The surface this antibody Fv covers is mostly helical, a patch where aromatic and aliphatic side chains lie among charged ones, with loops around the rim. It belongs to 50S ribosomal protein L17 from Candidatus Nasuia deltocephalinicola. All the structures and binding effects we will discuss are computed, not measured.

Here is the target: MRHYFKFRSFGSSNSYRKSLFINLCNCLIKYEFLNIGLLKAKELKIFLEPIITISKNYSNFNFKFLYKKIKNIDTIFKLFKIIGPRYVFKNGGYLKIYKNGFRKGDNSSTCIISFV

And here is the starting antibody: VH: QVQLPESGPRLVKPSETLSLTCSVSGESINNTDYYWTWIRQHPGKGLEWIGNIFYSGRTYYSPSLKTRLTISIDTSKNQFYLRLNSATAADTAVYYCARGSARPRGGSKFQFAMDVWGQGTTVTVSS VL: DIVMTQSPLSLPVTPGEPASISCRSSQSLLLFPGYQLLDWYLQKPGQSPQLLIYLASNRASGVPDRFSGSGSGTYFTLKISRVEAEDVGVYYCMQEDFFIYTFGQGTKVEIK

This is the structural model for those sequences.
């Protein structure tokens, strides 16, 4: 097992990693906060900020666009019914990253990403 | 327990403004999981949706009432309001406020329906 | 505007028997498979309305399993497998087109 560790990817590893990332997106929308690594939080913020902007205005086009990105109907429903209307008067900055205070070792940097 | 008492004048003269208050108790109106709703019920008839408001101040109005309707929110008082201008006898009804929810319930589906309702207040529009 | 039409408008029942109420919309309420934008409410005598069914088929918290919802597109049904005396009242369907809501006329259920 350990001697084959250099084969960490399987043929569909991109699909697997994308699926895990989408699951994090769904969790952030559902719970409105996550405690995760700083790099992942920055990725989530960059990905979700434009999606939240689109969710301010329901249309069939915007729904199909979000469906391509998110795939989870419950998440899209919450985006259009709650999240979008919540931030309709704000232009960007819907998510904020809070670094956990003093940390030991930069390799394990963690933070909280949440809706403002 | 969450409660949504409605209050305001029970008698309104024609052409005057119908004004109602919904006082939210047992939770904060700032809770980002919810939106707030007005509904009415005419004597001997069914329910009619009036409009929604979010704590951000975003509103959505029934098309039939939109030109006369203002719904507003005061988060510091934990209240939201209905104002209906130029009242007529046709505005006589029981008025309800309600809470809509975006919480997931049982399985993966979200509930967006109105899950908590006030007791209702009767408003009569007559001379 | 979406028009919601209920049938029947009055439904006398005998306790222990099944009951069925239909609701038709002038436009499809299908957003996605499993997401029919239709809810059912019950208003018991002298009470405020209460949520029974959301998204066509999901029972709200505390609603007995004798209540079930079904349907797709423009035609929906609420069923009570065995009516109890406490089930009397007026049943409403409501469409939720994200931000504009429309109720049906109501169906009055009462004991024969």
């Amino acid at each position: 097992m350990r001697h084959y560790f250099k084969f960490r990817s399987f043929g569909s590893s991109n699909s697997y990693r994308k699926s895990l990332f989408i699951n994090l997106c769904n969790c952030l929308i559902k719970y409105e906060f996550l405690n995760i690594g700083l790099l992942k939080a920055k990725e989530l913020k960059i990905f979700l900020e434009p999606i939240i902007t689109i969710s301010k205005n329901y249309s069939n086009f915007n729904f199909k666009f979000l469906y391509k990105k998110i795939k989870n109907i419950d998440t899209i429903f919450k985006l259009f019914k709650i999240i979008g209307p919540r931030y309709v008067f704000k232009n960007g900055g819907y998510l904020k990253i809070y670094k956990n205070g003093f940390r030991k070792g930069d390799n394990s940097s963690t933070c909280i990403i949440s809706f403002v | 327990q969450v409660q949504l008492p409605e209050s305001g004048p029970r008698l309104v003269k024609p052409s005057e403004t119908l004004s109602l208050t919904c006082s939210v108790s047992g939770e904060s109106i700032n809770n980002t999981d919810y939106y707030w709703t007005w509904i009415r019920q005419h004597p001997g008839k069914g329910l009619e949706w009036i409009g929604n408001i979010f704590y951000s101040g975003r509103t959505y109005y029934s098309p039939s009432l939109k030109t006369r309707l203002t719904i507003s929110i005061d988060t510091s008082k934990n209240q939201f309001y209905l104002r209906l201008n130029s009242a007529t006898a046709a505005d006589t009804a029981v008025y309800y406020c309600a809470r809509g929810s975006a919480r997931p319930r049982g399985g993966s589906k979200f509930q967006f329906a109105m899950d908590v309702w006030g007791q209702g207040t009767t408003v009569t529009v007559s001379s | 505007d979406i028009v919601m039409t209920q049938s029947p408008l009055s439904l006398p029942v005998t306790p222990g028997e099944p009951a069925s109420i239909s609701c038709r919309s002038s436009q499809s309420l299908l957003l996605f498979p499993g997401y029919q934008l239709l809810d059912w409410y019950l208003q018991k005598p002298g009470q405020s309305p209460q949520l029974l069914i959301y998204l066509a088929s999901n029972r709200a918290s505390g609603v007995p399993d004798r209540f079930s919802g079904s349907g797709s597109g423009t035609y929906f049904t609420l069923k009570i497998s065995r009516v109890e005396a406490e089930d009397v009242g007026v049943y409403y369907c409501m469409q939720e087109d994200f931000f504009i809501y429309t109720f049906g006329q109501g169906t009055k259920v009462e004991i024969k």

Numbering runs sequentially along each chain, without an antibody scheme. Binder residues carry the label VH or VL, and unlabelled residues belong to the target. Each variant is compared with the best design so far, which we call the parent sequence.

We begin with VH F112L, in CDR-H3, where the phenylalanine rests against F77, K78, K81 and I82. Relative to the parent sequence, this variant is predicted to bind about the same. Leucine reaches only F77 and K81, while VH F110 picks up F77. The full ring seems dispensable, but nothing is gained, so phenylalanine stays.

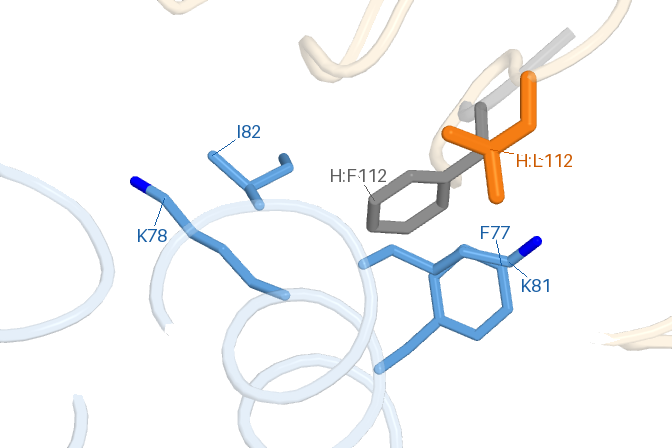
VH F112L beside F77, K78, K81 and I82, with the old side chain in gray, the new one in orange and target residues in blue. Dashes in these pictures mark polar contacts in a single prediction; the text goes by what most predictions agree on, which may be fewer bonds.

Next come VH T32R and VL L31I. The threonine, in CDR-H1, hydrogen-bonds to R86, and the leucine, in CDR-L1, touches F77. Applied together, the edits yield a tighter predicted binder, and both are carried forward. The arginine keeps a backbone hydrogen bond to R86, forms a salt bridge with target E32 and bonds to the backbone of F115. The isoleucine only grazes Y58, and elsewhere VH K109 pairs with D74. The arginine's new bonds plausibly outweigh its closeness to the positive R86, though we cannot divide the credit between the edits.

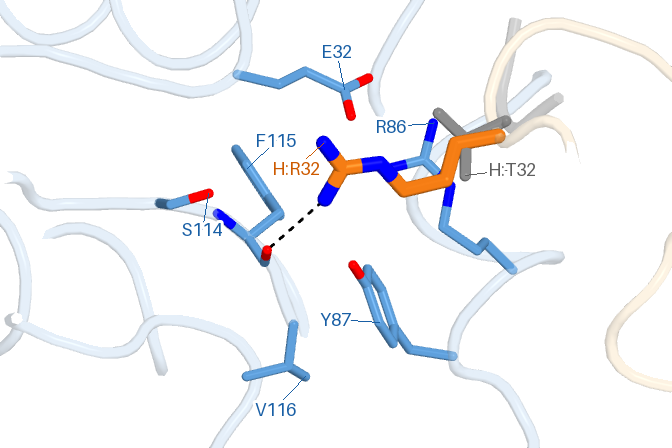
VH T32R among target residues E32, R86, F115 and V116.

Now take VH S56P with VL Y35R. The serine, in CDR-H2, hydrogen-bonds to the backbone of P85 and touches R86. The tyrosine, in CDR-L1, lies against I73, D74 and F77 and bonds to D74. The computed effect on binding is negative. Arginine makes a salt bridge with D74, but proline has no hydroxyl to offer P85, and neighbouring VH Y55 loses R86. Disturbing CDR-H2 may cost more than the salt bridge returns, although either edit could be responsible.

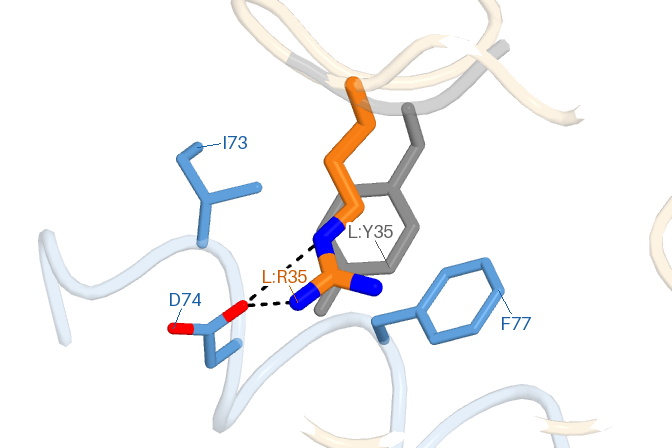
VL Y35R beside target I73, D74 and F77.

VH F54Q and VL F98L each replace a ring, one in CDR-H2 touching I82 and P85, the other in CDR-L3 touching Y58. Once they are made, the modelled interaction is preserved at about the same level, and the parent sequence stands. Glutamine keeps P85 and bonds to the backbone of R86, while leucine keeps Y58 and adds K81. The new contacts may simply offset the loss at I82.

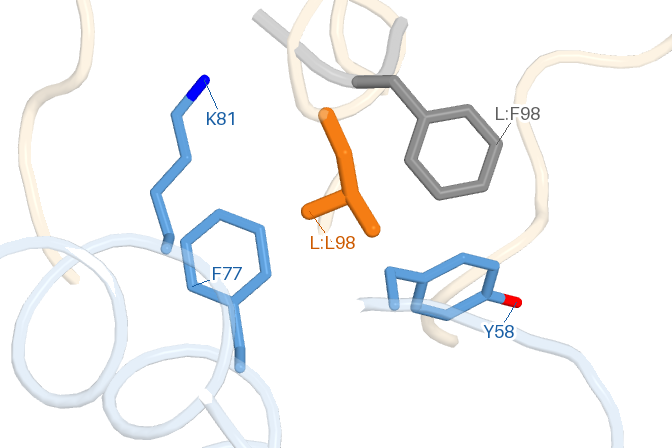
VL F98L with target Y58, F77 and K81.

Consider VH R32Y with VL F98Y. The arginine engages target E32, R86 and F115, and the phenylalanine touches Y58. With these edits, the binder is expected to grip about as well as before, and neither is kept. VH Y32 gives up the salt bridge but lies against R86 and V116, bonding to the latter's backbone, which may compensate. VL Y98 finds no lasting contact.

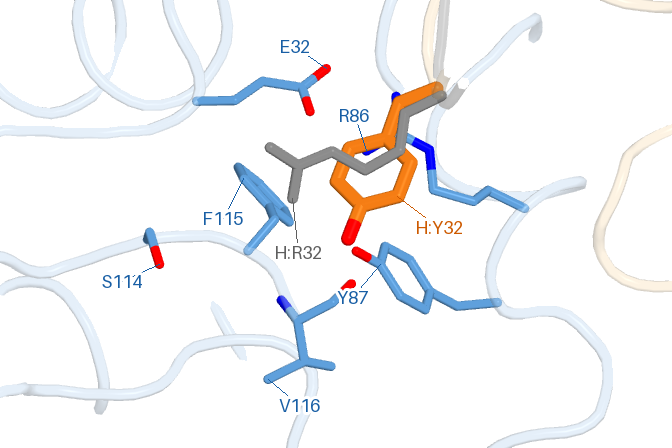
VH R32Y near target E32, R86, F115 and V116.

VL F99L changes a CDR-L3 ring that sits against K81 and P85. Compared with the parent sequence, predicted binding is about the same, so we leave this edit behind. Leucine touches Y58 instead, and contacts in CDR-L1 rearrange. This edge of the interface appears to accept more than one hydrophobic arrangement.

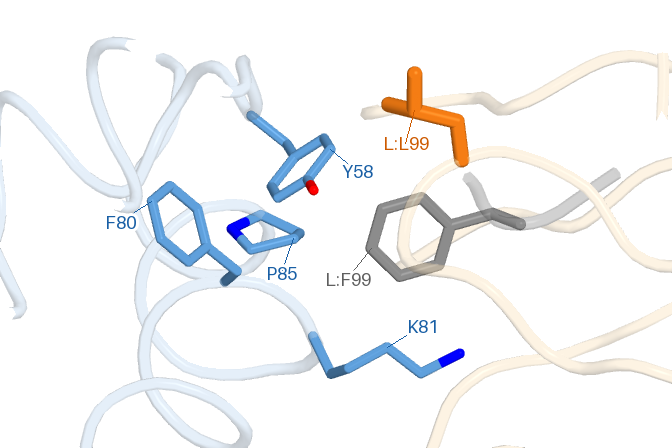
VL F99L with target Y58, F80, K81 and P85.

Then we have VH A102I and VL F32N. The alanine, in CDR-H3, touches I82, and the phenylalanine, in CDR-L1, contacts Y58, F63, I73, I76 and F77. This pair yields a far looser predicted binder. The antibody cannot be placed reliably on the target, so there are no new contacts to read. Asparagine may suit that greasy patch poorly, isoleucine may crowd I82, or both.

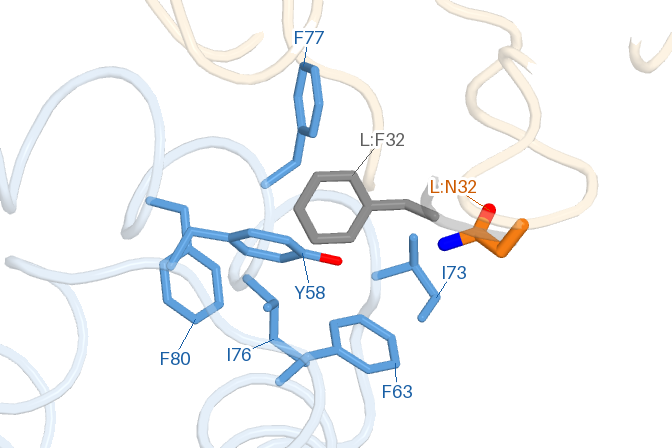
VL F32N, laid onto the earlier design's pose, with target Y58, F63, I73, I76, F77 and F80.

Now VH F54Y comes with VL E96D. The phenylalanine touches I82 and P85, and the glutamate, in CDR-L3, forms a salt bridge with K81. The predicted effect on binding is positive, and both edits join the parent sequence. Tyrosine stays against P85 and adds a hydrogen bond to the backbone of K81, while the shorter aspartate keeps the salt bridge. Holding K81 by both backbone and side chain is a plausible explanation, though neither edit is tested alone.

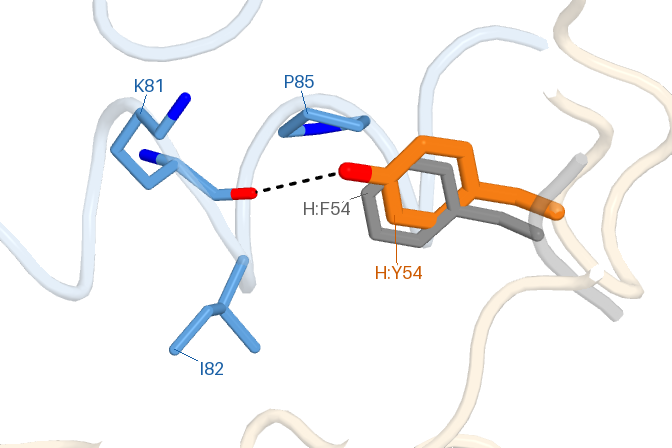
VH F54Y beside target K81, I82 and P85.

Back in CDR-H3, we make VH F110A and VH F112Y. The first ring now covers D74, F77 and K78, and the second K81 and I82. After both edits, the computed interaction is roughly preserved, and the parent sequence is unchanged. Alanine makes no steady contact, but tyrosine touches F77 and K81 and bonds to the backbone of K78, perhaps making up for the missing ring.

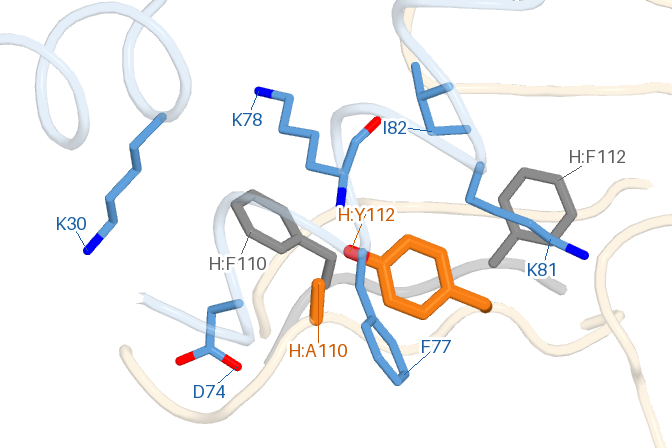
VH F110A and VH F112Y with target D74, F77, K78, K81 and I82.

What about VH F112Y alongside VH S56D? The phenylalanine touches K81 and I82, and the serine bonds to the backbone of P85. With this pair, the binder is predicted to grip far worse. Tyrosine again meets F77 and K81, though without its bond to K78, and aspartate only brushes P85, R86 and F89. Since VH F112Y is tolerated in the previous pairing, suspicion falls on the aspartate: like proline, it cannot replace serine's hydroxyl as a donor to a backbone carbonyl.

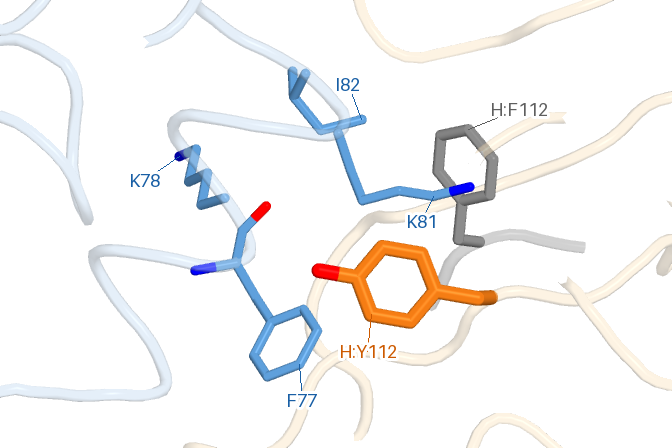
VH F112Y beside target F77, K78, K81 and I82.

VH Y54K and VL Y35L exchange two tyrosines. The first touches P85 and bonds to the backbone of K81, and the second touches I73 and F77 and bonds to D74. Relative to the parent sequence, this variant is expected to bind worse. Lysine finds no stable partner, and leucine keeps I73 and F77 but loses D74. Both hydroxyl bonds are gone, and either loss could account for the decline.

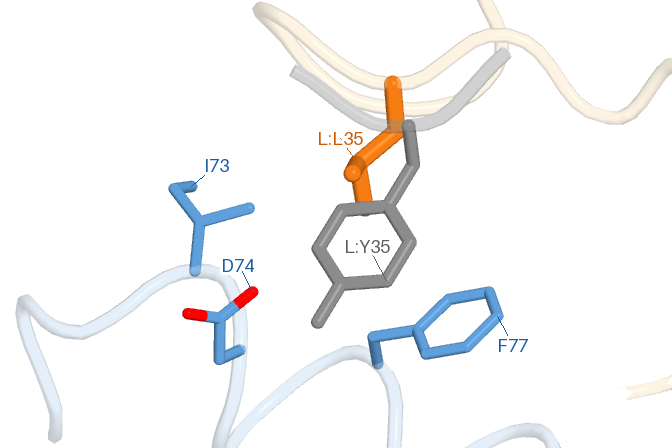
VL Y35L with target I73, D74 and F77.

We turn to VH D33N and VL P33R. The aspartate, in CDR-H1, sits near the like charge of target E32, and the proline, in CDR-L1, touches I73. These edits yield a binder predicted to be about equivalent to the parent sequence, and neither is retained. Asparagine removes the like-charge pairing but makes only glancing contacts, and arginine touches Y67 as well as I73. VH K109 loses D74, so small gains and losses may cancel.

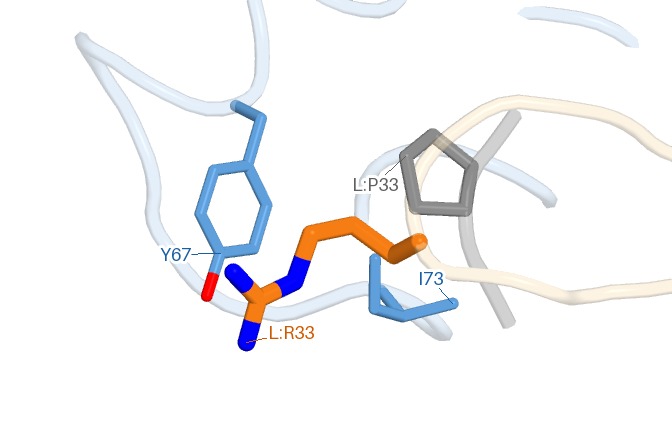
VL P33R near target Y67 and I73, with the old binder laid onto the new pose.

Another variant combines VH Y60Q with VL P33I. The tyrosine, in CDR-H2, just skims P85, and the proline rests on I73. The modelled effect on binding is strongly negative. Glutamine has no persistent contact, isoleucine touches Y67 and I73, and the antibody shifts on the target, with VL F32 losing Y58 and I76. The edited residues' contacts do not explain so large a drop, but one of the originals may support its loop's shape.

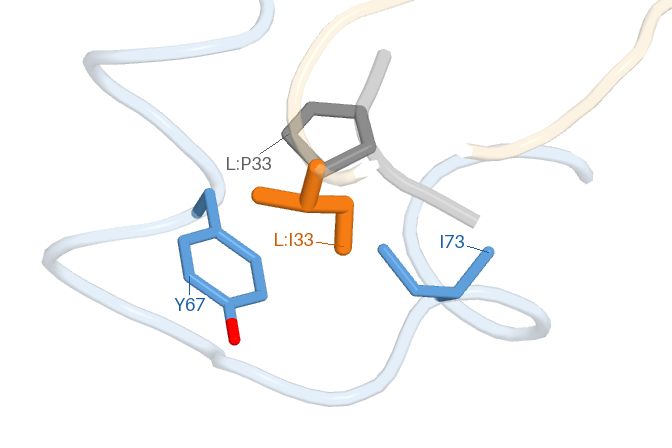
VL P33I near target Y67 and I73, with the old binder laid onto the new pose.

Next are VH R32K and VH Y55R. The arginine pairs with target E32, touches R86 and bonds to the backbones of F115 and V116, while the tyrosine, in CDR-H2, leans on R86. Once these edits are made, the predicted interaction stays about level, and we keep the parent sequence. Lysine loses the salt bridge and those backbone bonds, and both new residues put positive charge near R86. The contacts do not explain why this is tolerated, and they caution us against treating the arginine's bonds as essential.

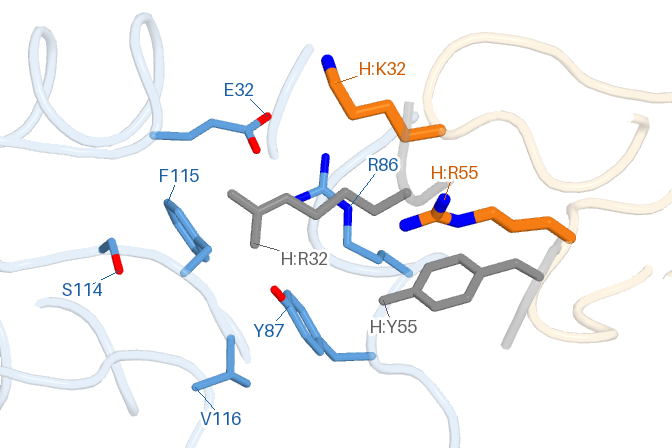
VH R32K and VH Y55R with target E32, R86, F115 and V116.

VH P104F changes a CDR-H3 proline that has no steady contact in the parent sequence. With this edit, the binder is predicted to grip the target better, and we keep it. The ring lies against K30, D74 and K78, and the backbone of VH G107 gains a hydrogen bond to K30, although VH K109 loses its salt bridge. Here a single edit earns the credit, probably by covering the lysines' hydrocarbon stems and letting the loop settle against the target.

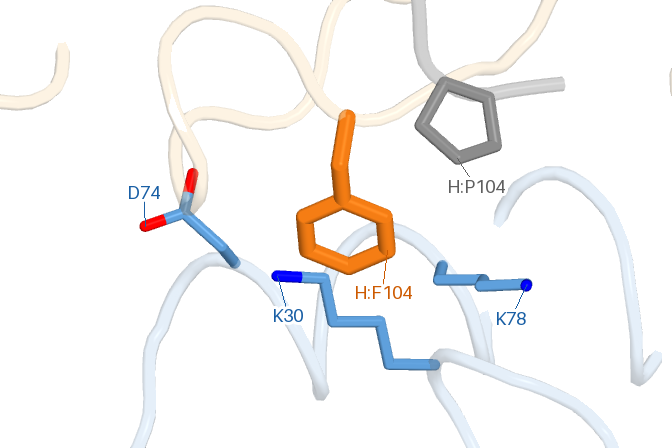
VH P104F beside target K30, D74 and K78.

That variant is the best overall, carrying VH T32R, VH F54Y, VH P104F, VL L31I and VL E96D. It is predicted to bind far better than the starting antibody, with moderate confidence in the modelled interface.

Its sequence is: VH: QVQLPESGPRLVKPSETLSLTCSVSGESINNRDYYWTWIRQHPGKGLEWIGNIYYSGRTYYSPSLKTRLTISIDTSKNQFYLRLNSATAADTAVYYCARGSARFRGGSKFQFAMDVWGQGTTVTVSS VL: DIVMTQSPLSLPVTPGEPASISCRSSQSLLIFPGYQLLDWYLQKPGQSPQLLIYLASNRASGVPDRFSGSGSGTYFTLKISRVEAEDVGVYYCMQDDFFIYTFGQGTKVEIK

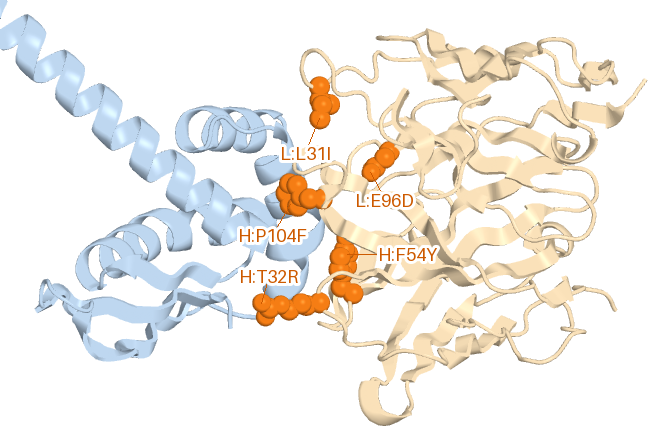
The whole final complex, with the target in pale blue, the binder in pale orange and the side chains that differ from the start as orange spheres.

So what does this target want? The predictions favor hydrophobic cover along the helical surface from I73 to I82, supplied by VL F32, VL Y35, VL F98 and CDR-H3, including an aromatic ring at VH 104. Around K81 and P85, they favor an acid at VL 96 together with tyrosine at VH 54, and a small hydrogen-bond donor at VH 56. Beside R86, a long or large side chain at VH 32 appears suitable, with arginine, lysine and tyrosine all accommodated. There is also latitude at VH 110, VH 112, VL 98 and VL 99.

The warnings all come from paired edits, so individual blame remains uncertain. The predictions favor avoiding proline or aspartate at VH 56, keeping the tyrosines at VH 54 and VL 35, and not combining bulk at VH 102 with a small polar residue at VL 32. They also argue against replacing VH Y60 and VL P33 together, however little those two seem to touch.